# Substitutions in a minibinder against a PLAT domain-containing protein

The target was a PLAT domain-containing protein.

Target sequence: MAIEWSTHVNTDFYGQDGDYKDNTEKVEFKSGREIEYLKNSLPKKKHTVNLWLKDTGTAKVDGKTEFQHFLDWYETTAKSGTVPCNLTDIITGSGTKQYKVKVTGWTGLRHKEVSLELTEA

Starting binder: SMSDEDVKKLVEGMPLDALDELMDRIADFDRENYAKNIRAYGEKSAEGKERIERHKRIIRMMKILIEIQEENKPGEATEEDLKIIEKIMKDISQ

Folding the sequences together gives this model.
Amino acid sequence: MAIEWSTHVNTDFYGQDGDYKDNTEKVEFKSGREIEYLKNSLPKKKHTVNLWLKDTGTAKVDGKTEFQHFLDWYETTAKSGTVPCNLTDIITGSGTKQYKVKVTGWTGLRHKEVSLELTEA
Amino acid sequence: SMSDEDVKKLVEGMPLDALDELMDRIADFDRENYAKNIRAYGEKSAEGKERIERHKRIIRMMKILIEIQEENKPGEATEEDLKIIEKIMKDISQ
Repeated sequence: MAIEWSTHVNTDFYGQDGDYKDNTEKVEFKSGREIEYLKNSLPKKKHTVNLWLKDTGTAKVDGKTEFQHFLDWYETTAKSGTVPCNLTDIITGSGTKQYKVKVTGWTGLRHKEVSLELTEA
Repeated sequence: SMSDEDVKKLVEGMPLDALDELMDRIADFDRENYAKNIRAYGEKSAEGKERIERHKRIIRMMKILIEIQEENKPGEATEEDLKIIEKIMKDISQ
């Protein structure tokens, strides 16, 4: 069952080099066997993206910063990345896809650059 | 345009609230300039390439600001700090 993104957290994802296109597995053969192998072992598409989240005490909604809202949503609703989330298709910018969202890290103090791995469900 | 060292020198003495305001504006600009627009123009178009380069500069600048933020003192922004912020934002957005 897919969940929705937090209403308190922006979805303006970006990639380091602007390339968050298909990261399909690179192992392939150029024959009919290659096609069969790829079909049986193809990993889900993964996208590495970043997101700016505010964590300043002056920008709270319902007593929490944007970053605090994100962490709460991530831990309780997204079950730390195990539950697929409905998001706009990040490649095309339109339509809906389901992604499992996994936090891979963040940096910063009052402004967090959060690193995420979005895996198509 | 300003070098990374120029920006670093301008902000080294800023109180944290001023630095916070600058970083807010840079992050908001990057979301509007890059995240929302790169899909519309594509990475290989002239507009896309320009926005990618500006984004790379912004990311580099934000990393410098995060490092400085760990060292700067608490305090409120002064009128002079806001003028410096406006100067930096003008340079970024050109």

All structures and binding effects here were computed, not measured.

## Round 1: R to E at position 39

Binder R39, on helix 2, lay against target Y20 and I90 and hydrogen-bonded to the I90 backbone. With E in its place, the binder was predicted to bind about as before, so the starting sequence remained the working design.

E39 only grazed target T92, while binder R31 gained a salt bridge to target E66. Either the old contacts mattered little or the new pairing offset their loss.

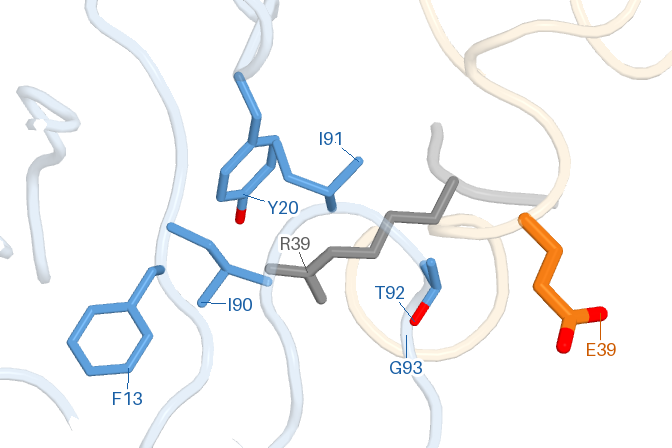
R to E at position 39, with the old side chain gray, the new one orange, and target residues including Y20, I90 and T92 blue. Dashes in these pictures mark polar contacts in a single prediction; a bond that most other predictions lack is treated as absent in the text.

## Round 2: D to L at position 20

Binder D20, on helix 2, rested against target R110 and H111. Substituting L weakened predicted affinity, and D stayed.

The variant could not be placed reliably on the target. An acid plausibly suited the positive charge of target R110 better than a hydrocarbon did.

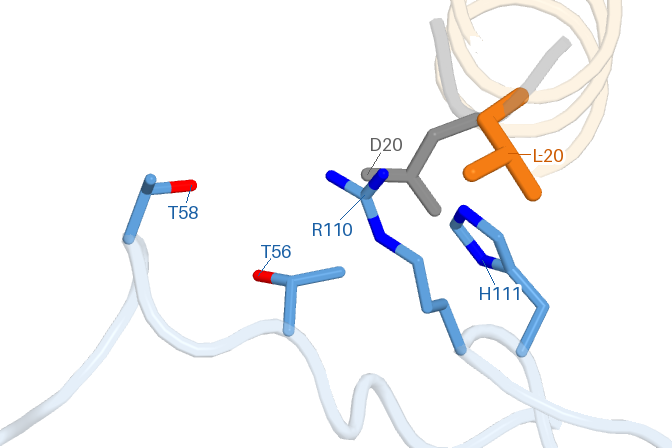
D to L at position 20, with target T56, T58, R110 and H111.

## Round 3: D to Q at position 17

Binder D17, on helix 2, formed a salt bridge with target R110. Under the substitution to Q, computed affinity hardly moved, and the working design was unchanged.

Q17 made no lasting contact with the target, which suggested that this salt bridge was dispensable.

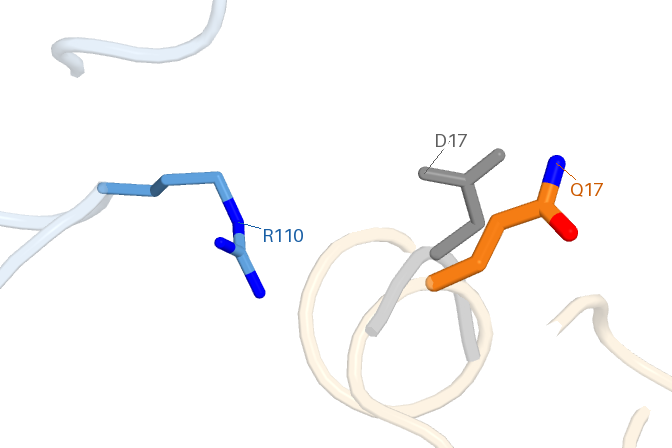
D to Q at position 17, with target R110.

## Round 4: E to V at position 70

Binder E70, on helix 3, leaned on target L109. When V went in, predicted affinity held, and E was retained.

V70 still touched target L109, and binder Q69 gained a hydrogen bond to the target R110 backbone. The contact with L109 apparently needed no charge.

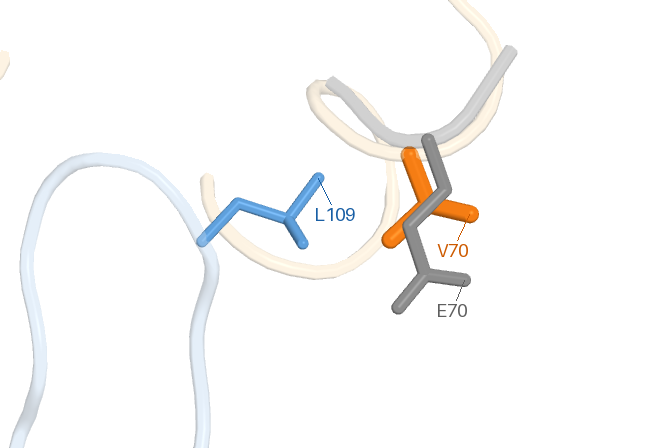
E to V at position 70, with target L109.

## Round 5: D to N at position 20

This substitution turned binder D20, beside target R110 and H111, into a neutral amide. Had it been adopted, the target was expected to be held more weakly, so it was set aside.

No dependable binding geometry emerged. Since N nearly matches D in shape, and both N and L fared worse, the negative charge was probably what counted.

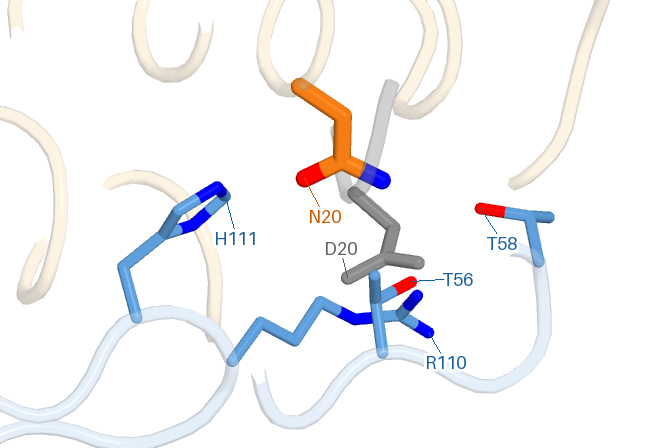
D to N at position 20, with target T56, T58, R110 and H111.

## Round 6: A to M at position 27

Binder A27, on helix 2, touched only target W52. What the M variant did to predicted binding was improve it greatly, and it became the working design.

M27 reached target W52, L53, K54 and H111. Its long, flexible, nonpolar side chain probably filled space that a methyl group had left empty. Elsewhere, binder R31 gained a salt bridge to target E66, while binder Q69 and E70 lost their contacts with target R110 and L109.

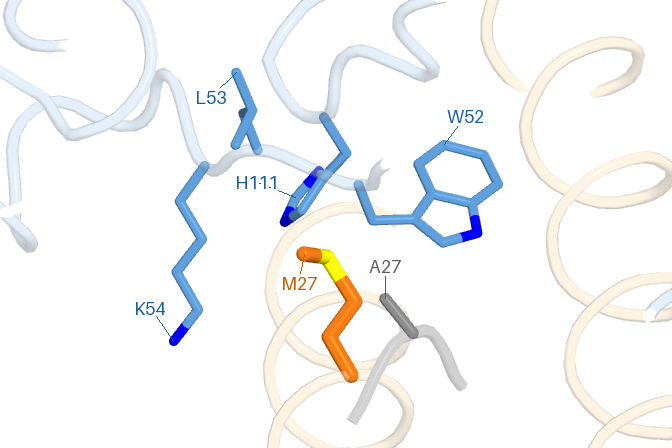
A to M at position 27, with target W52, L53, K54 and H111.

## Round 7: H to R at position 55

Binder H55, on helix 3, sat against target Y14. Carrying R there, the binder was predicted to bind more readily, and the substitution joined M27 in the working design.

R55 kept the Y14 contact and hydrogen-bonded to the backbone of target D12 and F13. Its longer reach and hydrogen-bond donors likely suited the carbonyls of this loop.

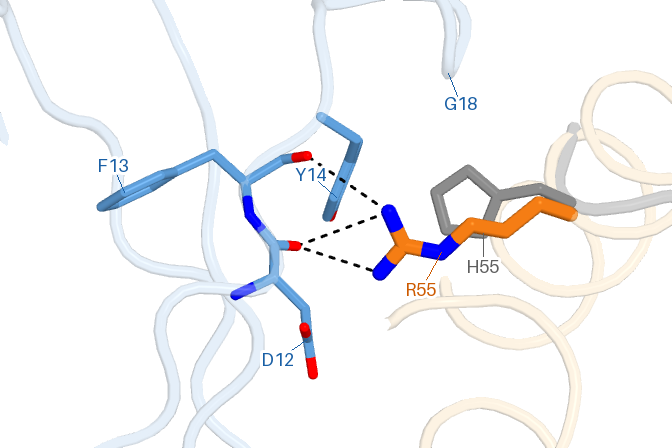
H to R at position 55, with target D12, F13, Y14 and G18.

## Round 8: R to L at position 31

Binder R31, on helix 2, touched target N10, hydrogen-bonded to the target W52 backbone and paired with target E66, but sat near the like charge of target K54. Substituting L improved predicted affinity, and it was carried forward with M27 and R55.

L31 nestled against target N10 and D12, and the binder shifted. Binder L16 met target R110, binder D24 met target K54, and binder D30 approached the like-charged target D12. Binder M27 left target H111, and binder I66 left target W52 and G108. Relief of the repulsion with K54 may have outweighed the lost polar bonds, though the shift made the cause hard to isolate.

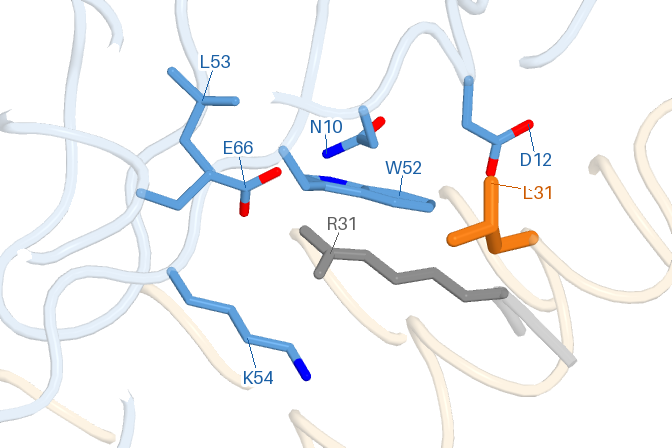
R to L at position 31, with target N10, D12, W52, K54 and E66.

## Round 9: R to A at position 55

Binder R55 now formed a salt bridge with target D12, hydrogen-bonded to the target F13 backbone and lay against target Y14. Under the substitution to A, modelled affinity dropped steeply, and R stayed.

A55 had no persistent target contact, and the binder moved, losing among others the contact between its D24 and target K54. R55 seemed to anchor the binder on this loop.

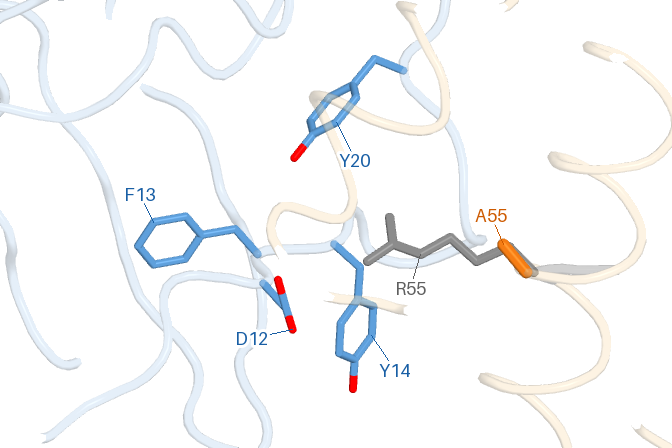
R to A at position 55, with target D12, F13, Y14 and Y20.

## Round 10: K to Q at position 56

Binder K56, on helix 3, touched target G18. When Q was put in, predicted affinity fell sharply, and K was kept.

Q56 contacted target D17 and hydrogen-bonded to its backbone, but binder Y41 lost its bond to the target G18 backbone, and binder D30 and I38 lost some packing. A positive charge may have suited this loop, which carried the acidic target D17 and D19.

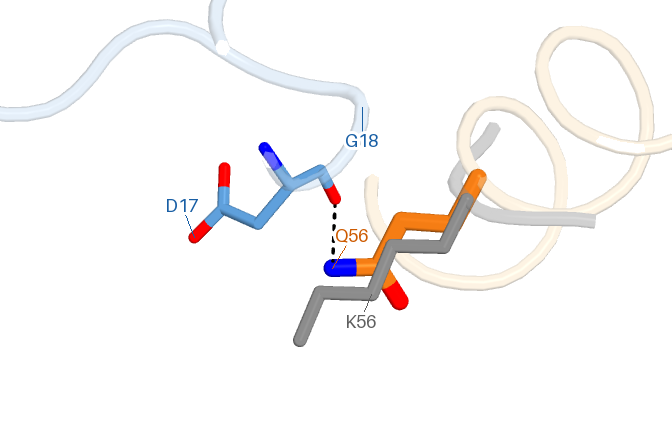
K to Q at position 56, with target D17 and G18.

## Round 11: D to Q at position 28

Binder D28, on helix 2, made a salt bridge with target K54. Were Q adopted, the target was expected to be held about equally tightly, so the working design stood.

Q28 found no stable partner, and contacts around binder I38 rearranged. As at binder position 17, the salt bridge appeared to add little, perhaps because water competed for the charges.

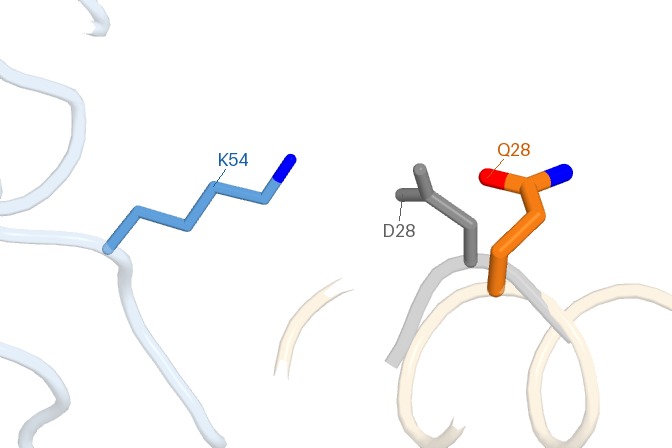
D to Q at position 28, with target K54.

## Round 12: R to K at position 55

Binder R55, which engaged target D12, F13 and Y14, was exchanged for another positive residue. What the K variant did to predicted binding was reduce it, and R remained.

K55 preserved the salt bridge to target D12 and the Y14 contact, but not the hydrogen bond to the F13 backbone. H and A had also lacked that bond, so the advantage of R likely came from combining charge with backbone hydrogen bonding.

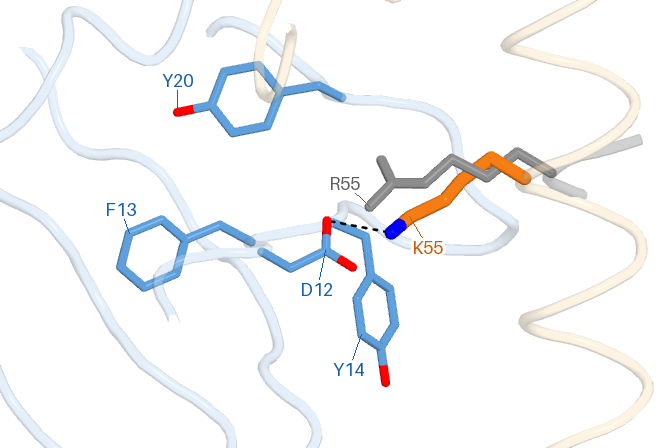
R to K at position 55, with target D12, F13, Y14 and Y20.

## Round 13: E to Y at position 70

In the working design, binder E70 again rested on target L109. With Y there, the binder was predicted to bind less readily, and the substitution was dropped.

Y70 touched target G108 and L109 and hydrogen-bonded to the G108 backbone, but binder D30, Y34 and I38 lost contacts with target W52, D12 and G93, respectively. The smaller V had been tolerated in an earlier background, so the bulky ring may have disturbed the fit elsewhere.

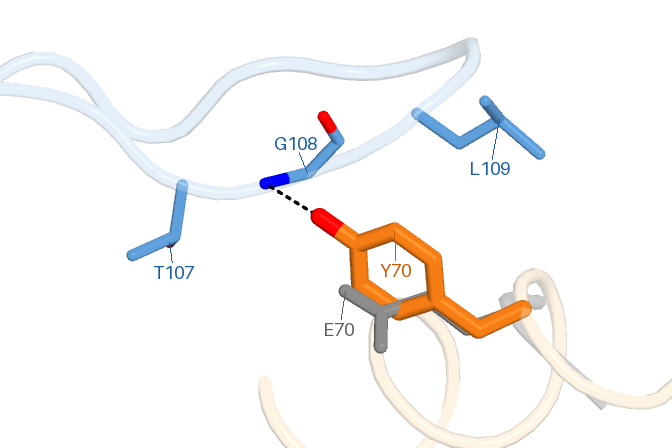
E to Y at position 70, with target T107, G108 and L109.

## Round 14: Y to A at position 41

Binder Y41, on helix 2, lay across target D19 and Y20 and hydrogen-bonded to the backbone of target G18 and Y20. Trimming it to A weakened computed affinity, and Y stayed.

A41 merely brushed target K21. The likely cost was losing both the ring's packing and the hydrogen bonds to this loop.

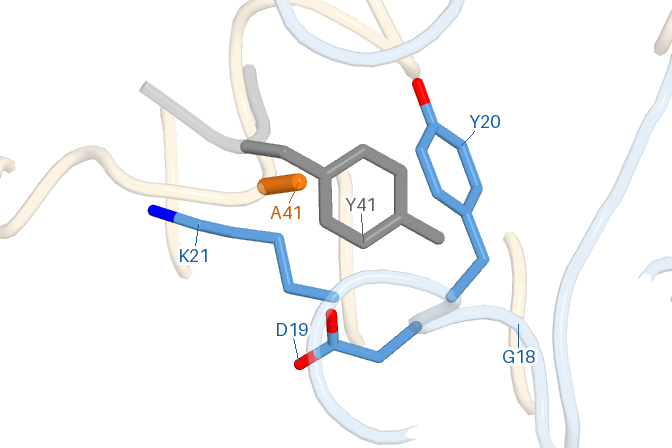
Y to A at position 41, with target G18, D19, Y20 and K21.

## Round 15: I to R at position 38

Binder I38, on helix 2, fitted against target Y20, T92 and G93. Under the substitution to R, predicted affinity moved downward, and I was retained.

R38 only skimmed target T11 and G93, and binder Y41 lost its bond to the target G18 backbone. This spot seemed to prefer a compact nonpolar group to a long charged one.

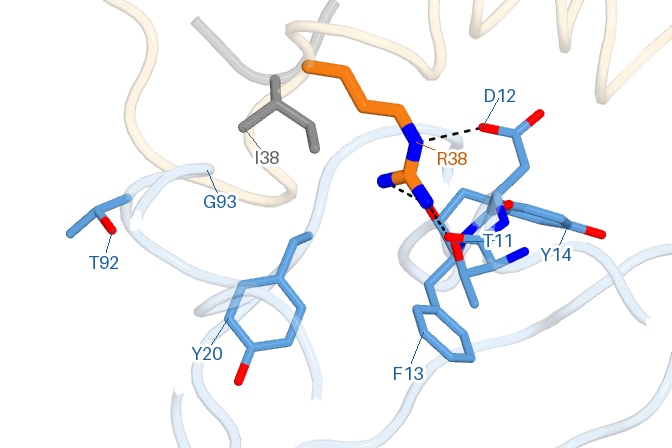
I to R at position 38, with target T11, Y20, T92 and G93.

## Round 16: M to F at position 23

Binder M23, on helix 2, pressed against target H111. When F took its place, predicted affinity fell a long way, and M was kept.

F23 touched both target W52 and H111, yet binder M27 lost target K54, binder D30 lost target W52, and binder Y34 lost target D12. The rigid ring may have kept helix 2 from seating as it did with the flexible M.

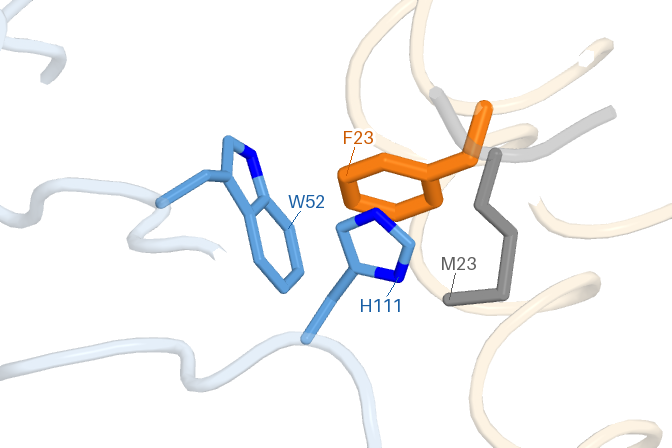
M to F at position 23, with target W52 and H111.

## Round 17: Q to A at position 69

Binder Q69, on helix 3, now lay against target R110 and hydrogen-bonded to the backbone of target R110 and H111 and to the H111 side chain. Had A been adopted, the target was expected to be held far more weakly, so Q remained.

A69 made no consistent contact. New packing of binder M27 and I66 on target H111 apparently could not replace the amide's hydrogen bonds.

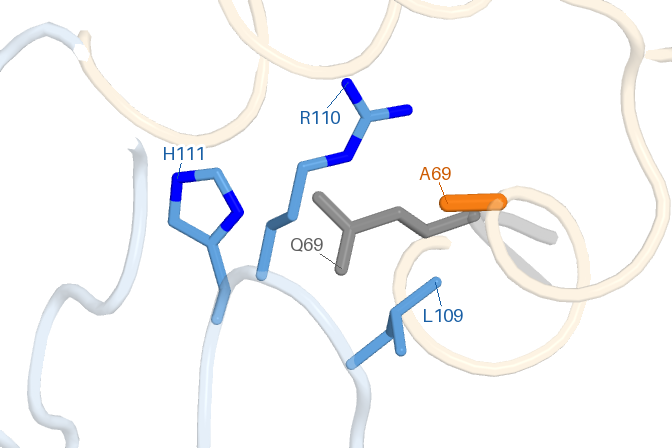
Q to A at position 69, with target L109, R110 and H111.

## Round 18: D to E at position 24

Binder D24, on helix 2, touched target K54 and hydrogen-bonded to target H111. What the E variant did to predicted binding was reduce it severely, and D stayed.

E24 formed a salt bridge with target K54 but gave up the bond to H111. Binder D20 switched from packing to hydrogen bonding with target H111, and binder Q69 lost its packing against target R110. With the charge unchanged, the extra length probably upset this polar network.

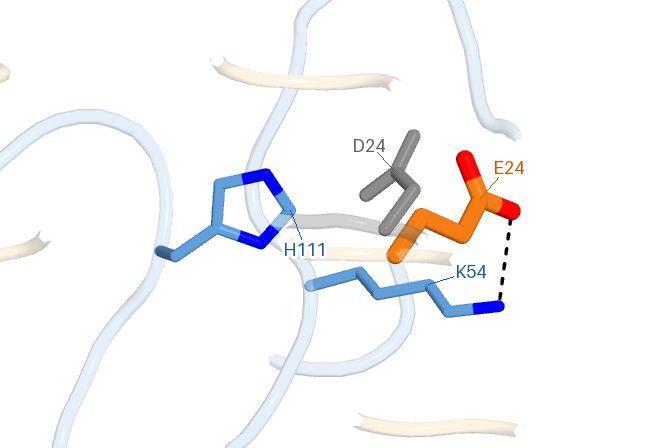
D to E at position 24, with target K54 and H111.

## The final design

The best design combined A to M at position 27, H to R at position 55 and R to L at position 31. It was predicted to bind far better than the start, with a confidently modelled interface.

Final sequence: SMSDEDVKKLVEGMPLDALDELMDRIMDFDLENYAKNIRAYGEKSAEGKERIERRKRIIRMMKILIEIQEENKPGEATEEDLKIIEKIMKDISQ

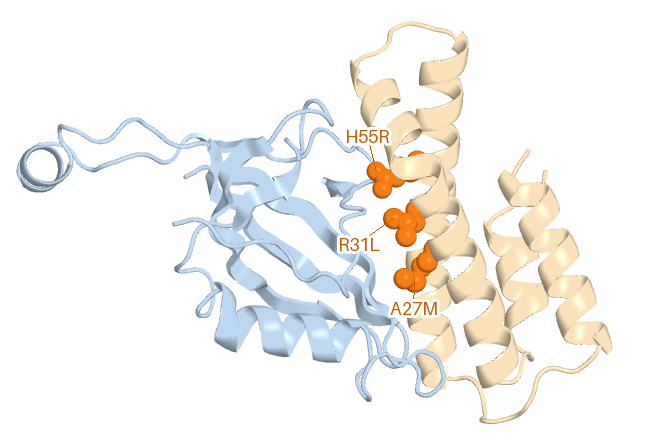
The whole final complex, with the target pale blue, the binder pale orange and the side chains that differ from the start as orange spheres.

## What this target wanted from a binder

Along the target strand from W52 to K54, the predictions favored a long, flexible, nonpolar M at binder position 27. Nearby, they favored L over the positive R at position 31.

Against the target stretch from D12 to Y20, they favored R at binder position 55 for charge and backbone bonding, a positive K at 56, an aromatic, hydrogen-bonding Y at 41 and a compact, nonpolar I at 38.

Around target R110 and H111, they favored a negative D at binder position 20, a flexible M at 23, the short acid D at 24 and the amide of Q at 69.

Binder positions 17, 28 and 39 each tolerated the substitution tried, and 70 accepted V. The predictions argued against aromatic bulk at 23 or 70, neutralizing 20 or 56, lengthening 24, putting R at 38, or trimming 41, 55 or 69 to A. Several variants gained local contacts yet were predicted to bind worse, so each new contact had to be weighed against what the rest of the interface lost.